# Reading a designed interface on ClpS, one edit at a time

The target is the ATP-dependent Clp protease adapter protein ClpS, from Bacteria.

Target sequence: MIVAESTPRQKQSPQTAAQTQPAEAWRVVVLNDPVNRMSYVVMVLRRVFGFDEPRARQHMLQVHEQGRSIVWTGTREQAEAHLFSLHQWHLTAIIQADETS

Starting binder, a 91-residue minibinder: GLLYLEVAAFVKDDNGEEQFIHSEVPGVRPENIVDTIKKAYSDKGFVLLSVEAQPLKKVIEYDVEIVPKSDPSKVFSGFVIAKKDPNDDNQ

A model of the two together, with the target as the first chain:
């Protein structure tokens, strides 16, 4: 009902807007895979996430050097969709909840 | 020691569709890197216009510009990754 544009500042609580953070955030994580070539990973990241080439190469290098890279964060539903796409491209990937505390 | 090269680019064909070109060259001597890159793109139908090295911790990345032999007015960006050849155990 209440549209966001009509209510922002008048209500009592000064922090009501700060509570718009996602209640649940999920990471999409690409893992190192000894089979896939580094340049192939770059191609897939560009196609799945729309990264430009330098950004996709940065993620690929993190995977190569650190074993993993977080390539996306957001809702569980969208993270699952990205995971499915990455698996269709034969990358090794997982999703995980963003907070571990 | 010997290097293993992955030579890659995102290009558009005559229909405007993006294509990913990719080739691999094992056993490359460091002094032959640029000639190897030129040949790899040439085998795919492209002329290498420029190459710039970006040395990193475990690899060397190259930023390249290429043009199709068939239409030199269409410049595309590509990249090359050079790493230690896994079959070159210098031990």
């Amino acid at each position: 009902m209440i549209v966001a544009e009509s209510t922002p500042r008048q209500k009592q609580s000064p922090q009501t807007a700060a509570q718009t953070q996602p209640a649940e955030a999920w990471r999409v994580v690409v893992l190192n895979d000894p089979v896939n070539r580094m340049s192939y990973v770059v191609m897939v990241l560009r196609r799945v996430f729309g990264f430009d080439e330098p950004r996709a190469r940065q993620h690929m290098l993190q995977v190569h050097e650190q074993g993993r890279s977080i390539v996306w964060t957001g809702t569980r539903e969208q993270a699952e969709a990205h995971l499915f796409s990455l698996h269709q491209w034969h990358l090794t990937a997982i999703i995980q909840a963003d907070e571990t505390s | 020691g010997l290097l293993y090269l992955e030579v890659a680019a995102f290009v558009k064909d005559d229909n405007g569709e993006e294509q990913f070109i990719h080739s691999e060259v094992p056993g490359v001597r460091p002094e032959n890197i640029v000639d190897t890159i030129k040949k790899a793109y040439s085998d795919k139908g492209f002329v290498l216009l420029s190459v710039e090295a970006q040395p990193l911790k475990k690899v060397i990345e190259y930023d390249v510009e290429i043009v199709p032999k068939s239409d030199p007015s269409k410049v595309f960006s590509g990249f090359v990754i050079a790493k230690k050849d896994p079959n070159d155990d210098n031990q």

Every structure and every binding effect described here is a computational prediction, not a laboratory measurement.

## 1. Trial 1: E24K

The first edit replaces an acidic residue with a basic one on strand 2 of the binder. In the starting design, the binder's E24 lies against the target's R37 and forms a salt bridge with it.

E24K is predicted to be a loss for binding, and a plain one. The model cannot place the edited interface with confidence, so the contacts of K24 are unknown rather than known to be absent. The likely reason is charge: glutamate attracts the arginine, whereas lysine would repel it. E24 stays.

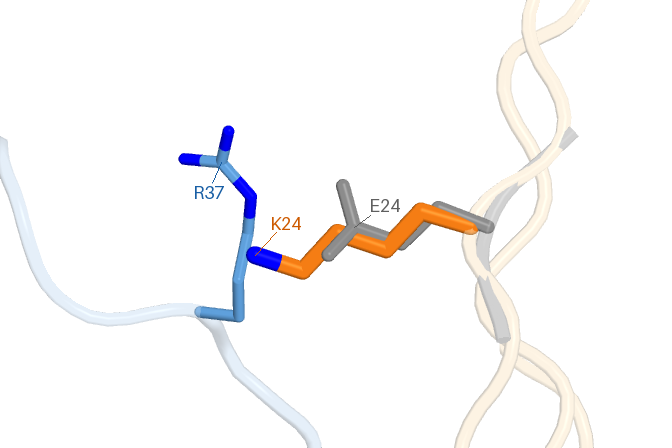
Close-up of E24K laid onto the earlier design's pose, with the old side chain gray, the new one orange and the target's R37 blue. These views use one predicted model apiece and draw its polar contacts as dashes; the text follows the consensus of the predictions, so the two can differ.

## 2. Trial 2: F10K

This edit is on strand 1, where the binder's F10 rests against the target's M43 and R46. Phenylalanine offers a broad hydrophobic ring; lysine offers a flexible chain ending in a positive charge.

Annotation: F10K in the binder, which is predicted to weaken binding to the target, again by a plain margin. No reliable placement emerges for K10. A reasonable inference is that the edit gives up hydrophobic contact with M43 while bringing a positive charge towards R46, which is also positive. The best design so far keeps F10.

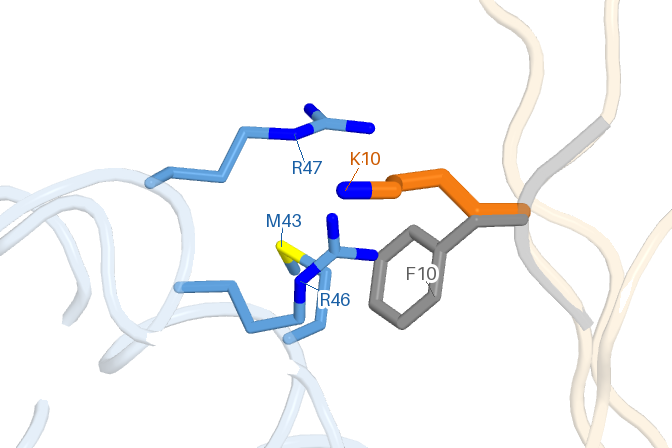
Close-up of F10K laid onto the earlier design's pose, with the target's M43, R46 and R47.

## 3. Trial 3: I81V

The binder's I81 sits on strand 5 and makes hydrophobic contact with the target's M38. Valine has the same character as isoleucine but is one carbon smaller, so this edit tests size more than chemistry.

Swapping in I81V is predicted to leave the binder a weaker binder of the target, a plain drop. The modelled interface is too uncertain to say what V81 touches. The smaller side chain probably covers less of M38, though that alone may not account for the whole effect. I81 is retained.

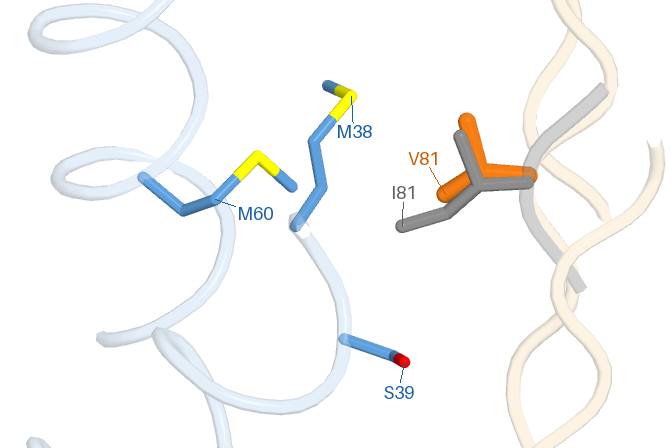
Close-up of I81V laid onto the earlier design's pose, with the target's M38, S39 and M60.

## 4. Trial 4: Y4F

The binder's Y4, on strand 1, has no lasting contact with the target. The edit to phenylalanine removes only the hydroxyl group, leaving an aromatic ring that is less polar.

Following Y4F, this binder is predicted to bind the target more tightly, a plain improvement. F4 now lies against the target's R37. Elsewhere, the binder's K83 comes near the same arginine, a pairing of two positive charges that should be unhelpful. The new contact between ring and arginine likely outweighs it. Y4F is carried forward, and F4 is part of the best design so far.

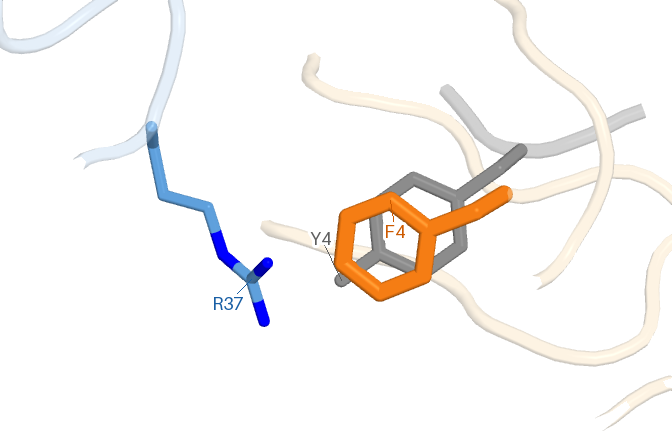
Close-up of Y4F, with the target's R37.

## 5. Trial 5: A8L

The binder's A8 is also on strand 1, where its small side chain makes only slight contact with the target's S39. Leucine is much bulkier and more hydrophobic.

A8L in the binder: by prediction, likely a much poorer binder than the running best. The model gives no trustworthy position for L8. Size is the probable problem, since a residue as small as alanine may leave little room for a larger one beside S39. A8 remains.

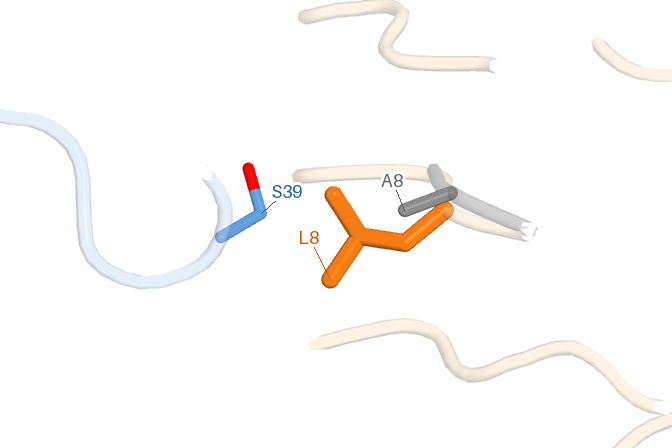
Close-up of A8L laid onto the earlier design's pose, with the target's S39.

## 6. Trial 6: F20I

On strand 2, the binder's F20 covers the target's S39 and M43. Isoleucine would keep the position hydrophobic but replace the flat aromatic ring with a smaller, branched chain.

With F20I, the binder is predicted to hold the target far less firmly. Where I20 would settle is unclear from the model. Because the replacement is still hydrophobic, greasiness by itself does not seem to be enough here; the size or the aromatic character of phenylalanine probably matters. F20 is kept.

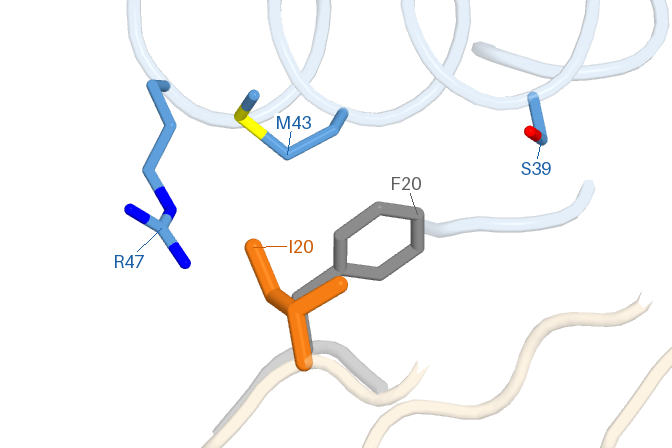
Close-up of F20I laid onto the earlier design's pose, with the target's S39, M43 and R47.

## 7. Trial 7: E18I/V59D

Two edits arrive together. The binder's E18, on strand 2, forms a salt bridge with the target's R46, and isoleucine cannot carry the charge that makes it. The binder's V59, in a loop, makes hydrophobic contact with the target's M38 and H64, and aspartate puts a negative charge there.

E18I/V59D is predicted to be a loss for binding, and a large one. Neither new residue can be placed dependably. One edit removes a charge where it is useful and the other adds a charge where the contact is largely hydrophobic, so either could contribute, but the trial cannot divide the blame. Both original residues stay.

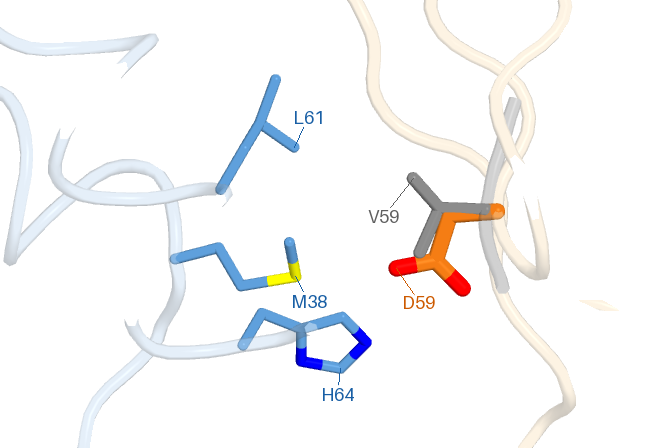
Close-up of V59D, from the E18I/V59D variant laid onto the earlier design's pose, with the target's M38, L61 and H64.

## 8. Trial 8: Q54K

The binder's Q54, on strand 3, has no lasting contact with the target. The edit exchanges a neutral polar side chain for a positively charged one.

Annotation: Q54K in the binder, which is predicted to strengthen binding to the target, by a plain margin. Yet K54 makes no lasting contact either, so the interface does not explain the gain. An indirect effect is possible, but nothing in the modelled contacts identifies one. Q54K is carried forward alongside Y4F.

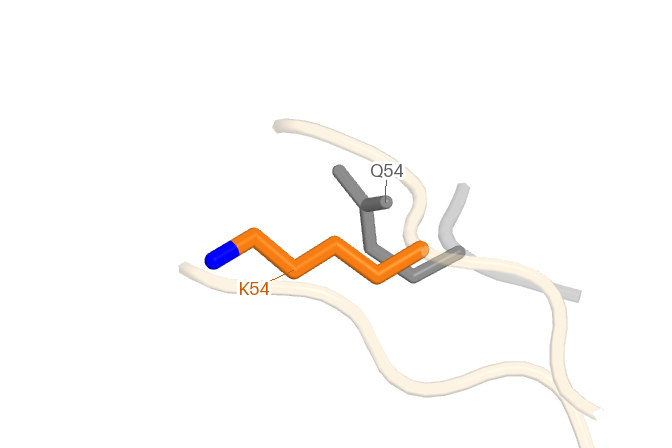
Close-up of Q54K, with no target residue close enough to be drawn.

## 9. Trial 9: E61Y

The binder's E61, on strand 4, forms a salt bridge with the target's R57 and also rests against the target's L61. Tyrosine is larger and aromatic, and it can hydrogen-bond, but it is normally uncharged.

Swapping in E61Y is predicted to leave the binder a weaker binder of the target, a plain loss. This time the new contacts are visible: Y61 hydrogen-bonds to the target's E53 and lies against R57. The salt bridge is gone, however, and the binder's F79 loses its own contact with R57. The new interactions probably do not repay those losses. E61 stays in the best design so far.

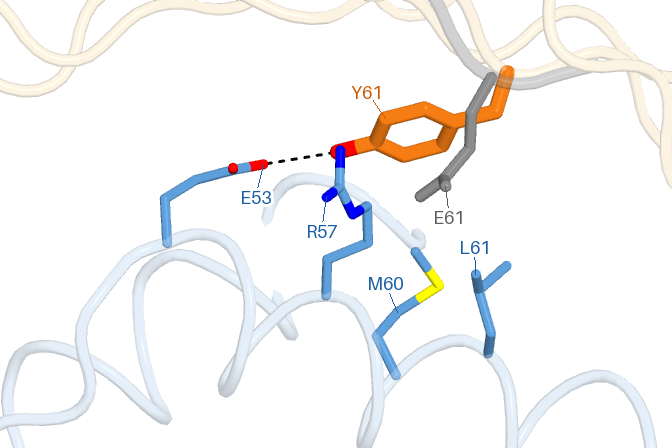
Close-up of E61Y, with the target's E53, R57, M60 and L61.

## 10. Trial 10: E6I/F10L

Both edits fall on strand 1. The side chain of the binder's E6 hydrogen-bonds to S39 of the target and to the backbone of M38 and S39, while also lying against R37. The binder's F10 now covers the target's V42, M43 and R46. Isoleucine cannot form E6's hydrogen bonds; leucine keeps F10 hydrophobic but removes its ring.

Following E6I/F10L, this binder is predicted to bind the target far less tightly. The contacts of I6 and L10 cannot be modelled reliably. Losing the polar interactions of E6 is a likely contributor, but F10L changed at the same time, so neither edit can be held solely responsible. E6 and F10 are both retained.

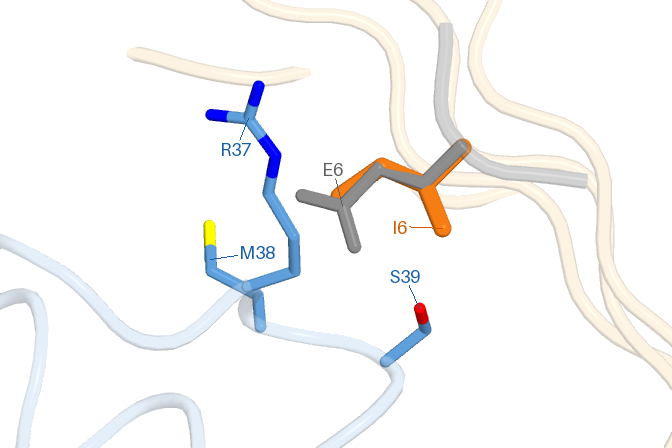
Close-up of E6I, from the E6I/F10L variant laid onto the earlier design's pose, with the target's R37, M38 and S39.

## 11. Trial 11: A8N/Q19E

The binder's A8, on strand 1, still makes slight contact with the target's S39. Here it becomes asparagine, which is larger and polar. On strand 2, the binder's Q19 grazes the target's R47, and the edit to glutamate gives it a negative charge.

A8N/Q19E in the binder: by prediction, likely a much poorer binder than the running best. Neither replacement has a dependable modelled position. A negative charge near R47 might have been expected to help, so Q19E has no obvious fault. Asparagine's extra size fits the large loss already seen with A8L, though this pair does not isolate it. A8 and Q19 stay.

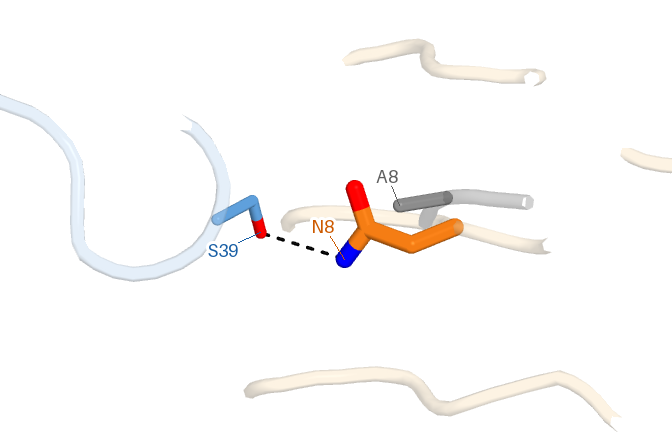
Close-up of A8N, from the A8N/Q19E variant, with the target's S39.

## 12. Trial 12: F79H

The binder's F79, on strand 5, reaches four target residues: S39, V42, E53 and R57. Histidine also has a ring, but a smaller and more polar one.

With F79H, the binder is predicted to hold the target far less firmly. The model offers no confident account of H79's contacts. Since a ring is still present, the likely cause is the loss of phenylalanine's larger hydrophobic surface. F79 is kept.

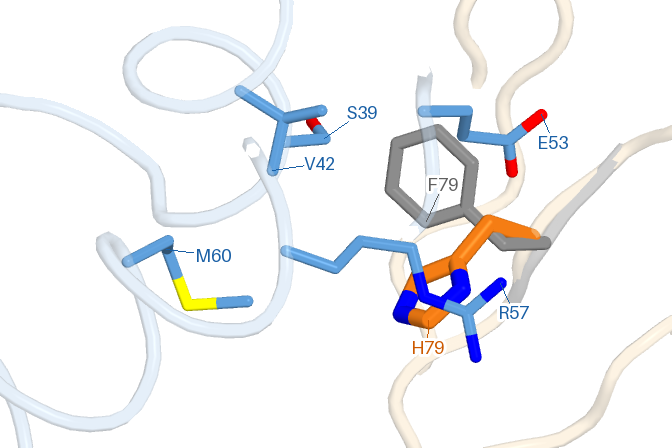
Close-up of F79H laid onto the earlier design's pose, with the target's S39, V42, E53, R57 and M60.

## 13. Trial 13: Y62E

The binder's Y62 sits on strand 4 and only grazes the target's R57. Glutamate would replace its aromatic ring with a negative charge.

Y62E is predicted to be a loss for binding, and a large one. The placement of E62 is unresolved. An acid near an arginine would ordinarily seem favorable, and Y62 had little contact to lose, so the contacts do not explain the size of this effect. Y62 remains.

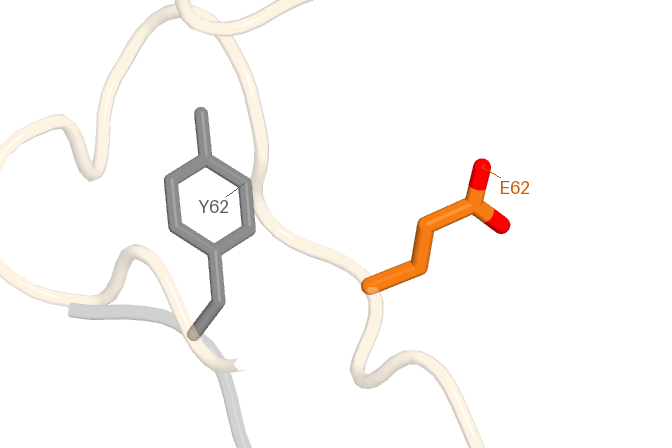
Close-up of Y62E laid onto the earlier design's pose, with no target residue close enough to be drawn.

## 14. Trial 14: H22N/P30E

The binder's H22, on strand 2, hydrogen-bonded to the target's S39 in the starting design but has no lasting contact in the best design so far. It becomes asparagine, a smaller polar residue. The binder's P30, in a loop and also without target contact, becomes glutamate.

Annotation: H22N/P30E in the binder, which is predicted to strengthen binding to the target, by a plain margin. N22 makes slight contact with S39, while E30 touches nothing on the target. That small polar contact may help, but it is weak evidence, and the two edits were not separated. Both are carried forward.

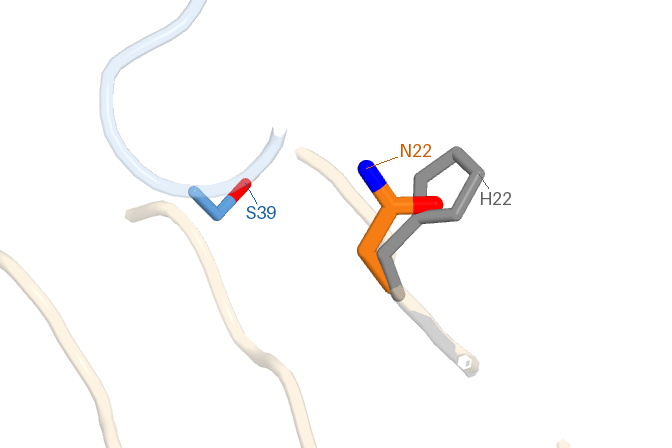
Close-up of H22N, from the H22N/P30E variant, with the target's S39.

## 15. Trial 15: F20M/K83L

The binder's F20 still covers the target's S39 and M43, and methionine would replace its ring with a flexible hydrophobic chain. On strand 5, the binder's K83 lies near the target's R37, and leucine would remove that positive charge.

Swapping in F20M/K83L is predicted to leave the binder a much weaker binder of the target. Neither new side chain is placed with confidence. Relieving the repulsion at R37 might have been expected to help, so losing the ring at position 20 is the likelier problem, in keeping with F20I. K83L was not tested alone, so its share is unknown. F20 and K83 stay.

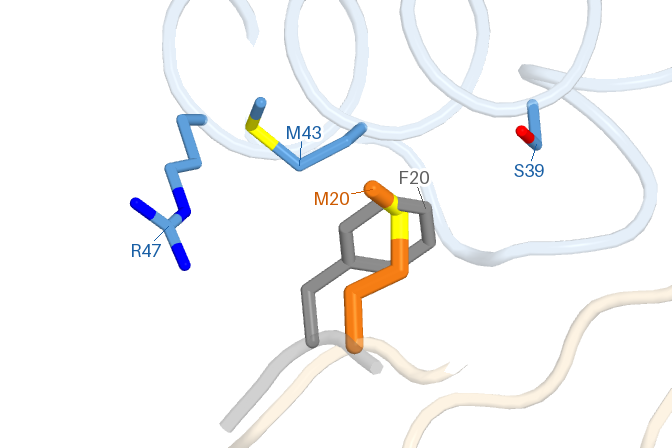
Close-up of F20M, from the F20M/K83L variant, with the target's S39, M43 and R47.

## 16. Trial 16: D63P/F79V

The binder's D63, on strand 4, forms a salt bridge with the target's R57; proline has no charge with which to replace it. The binder's F79 again covers S39, V42, E53 and R57 of the target, and valine is hydrophobic but much smaller.

Following D63P/F79V, this binder is predicted to bind the target far less tightly. The new contacts cannot be read with confidence. Lost charge at one position and lost hydrophobic surface at the other are both plausible causes, and the pair leaves them tangled. D63 and F79 are retained.

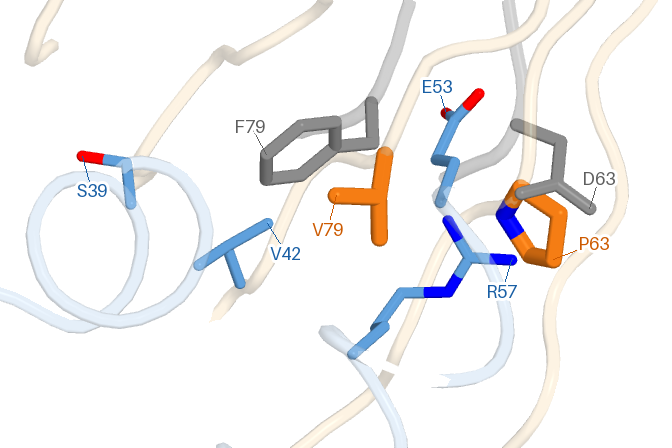
Close-up of D63P/F79V, with the target's S39, V42, E53 and R57.

## 17. Trial 17: L56Q/Y62F

The binder's L56, in a loop, rests against the target's L61, and glutamine would make it polar. The binder's Y62, on strand 4, still grazes R57 of the target, and phenylalanine would remove its hydroxyl while keeping the ring.

L56Q/Y62F in the binder: by prediction, likely a better binder than the running best, by a plain margin. Q56 keeps its contact with L61, and F62 still only grazes R57. Nearby, the binder's K57 gains contact with the target's E65, a pairing of opposite charges that may help. Which edit deserves the credit is unresolved. Both are carried forward.

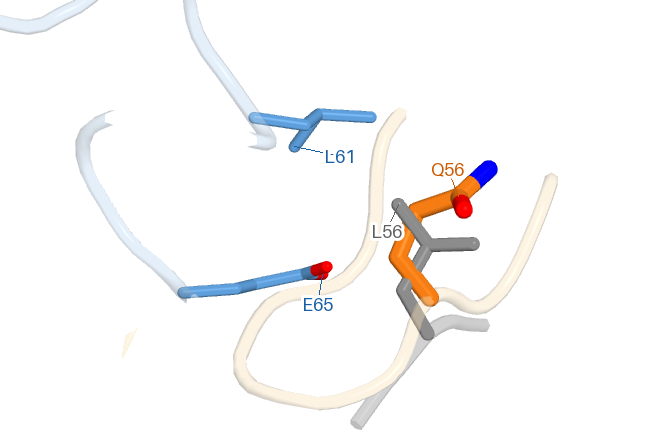
Close-up of L56Q, from the L56Q/Y62F variant, with the target's L61 and E65.

## The overall best design

The overall best is the design from trial 17, which combines Y4F, Q54K, H22N, P30E, L56Q and Y62F. It is predicted to be a far better binder than the starting design, and its interface is modelled with confidence.

Final binder sequence: GLLFLEVAAFVKDDNGEEQFINSEVPGVREENIVDTIKKAYSDKGFVLLSVEAKPQKKVIEFDVEIVPKSDPSKVFSGFVIAKKDPNDDNQ

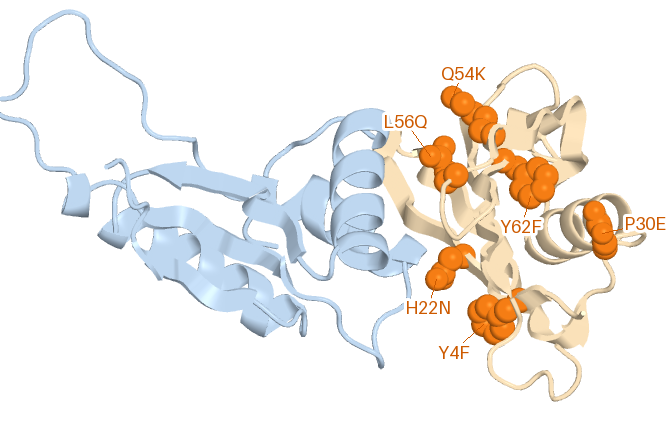
The whole final complex, with the target pale blue, the binder pale orange and the side chains that differ from the start shown as orange spheres.

## What this target wants from a binder

The predictions favor a hydrophobic core framed by acidic residues. At the core, binder positions 20 and 79 want phenylalanine against the target's S39 and its neighbors: isoleucine at 20 and histidine at 79 each bring a large predicted loss alone. Position 10 also favors phenylalanine, beside V42, M43 and R46. Lysine is unfavorable there; leucine was tried only alongside E6I. Position 81 favors isoleucine over the smaller valine against M38.

Around that core, the target's arginines favor negative charge on the binder. E24 suits R37, and E61 suits R57; replacing either is predicted to weaken binding. E18 facing R46, D63 facing R57 and the hydrogen-bonding E6 look valuable too, but each was changed only alongside another residue. The same doubt covers V59, whose contact with M38 suggests keeping it hydrophobic.

Acid near arginine is not a universal remedy, as Y62E shows. Position 8 favors small alanine, and position 4 favors phenylalanine against R37. The gains that include changes at 22, 30, 54, 56 and 62 are less well explained and are better treated as leads than as rules. Above all, the predictions advise against trading away the large aromatic residues, reversing the charge that faces R37, or adding bulk at position 8.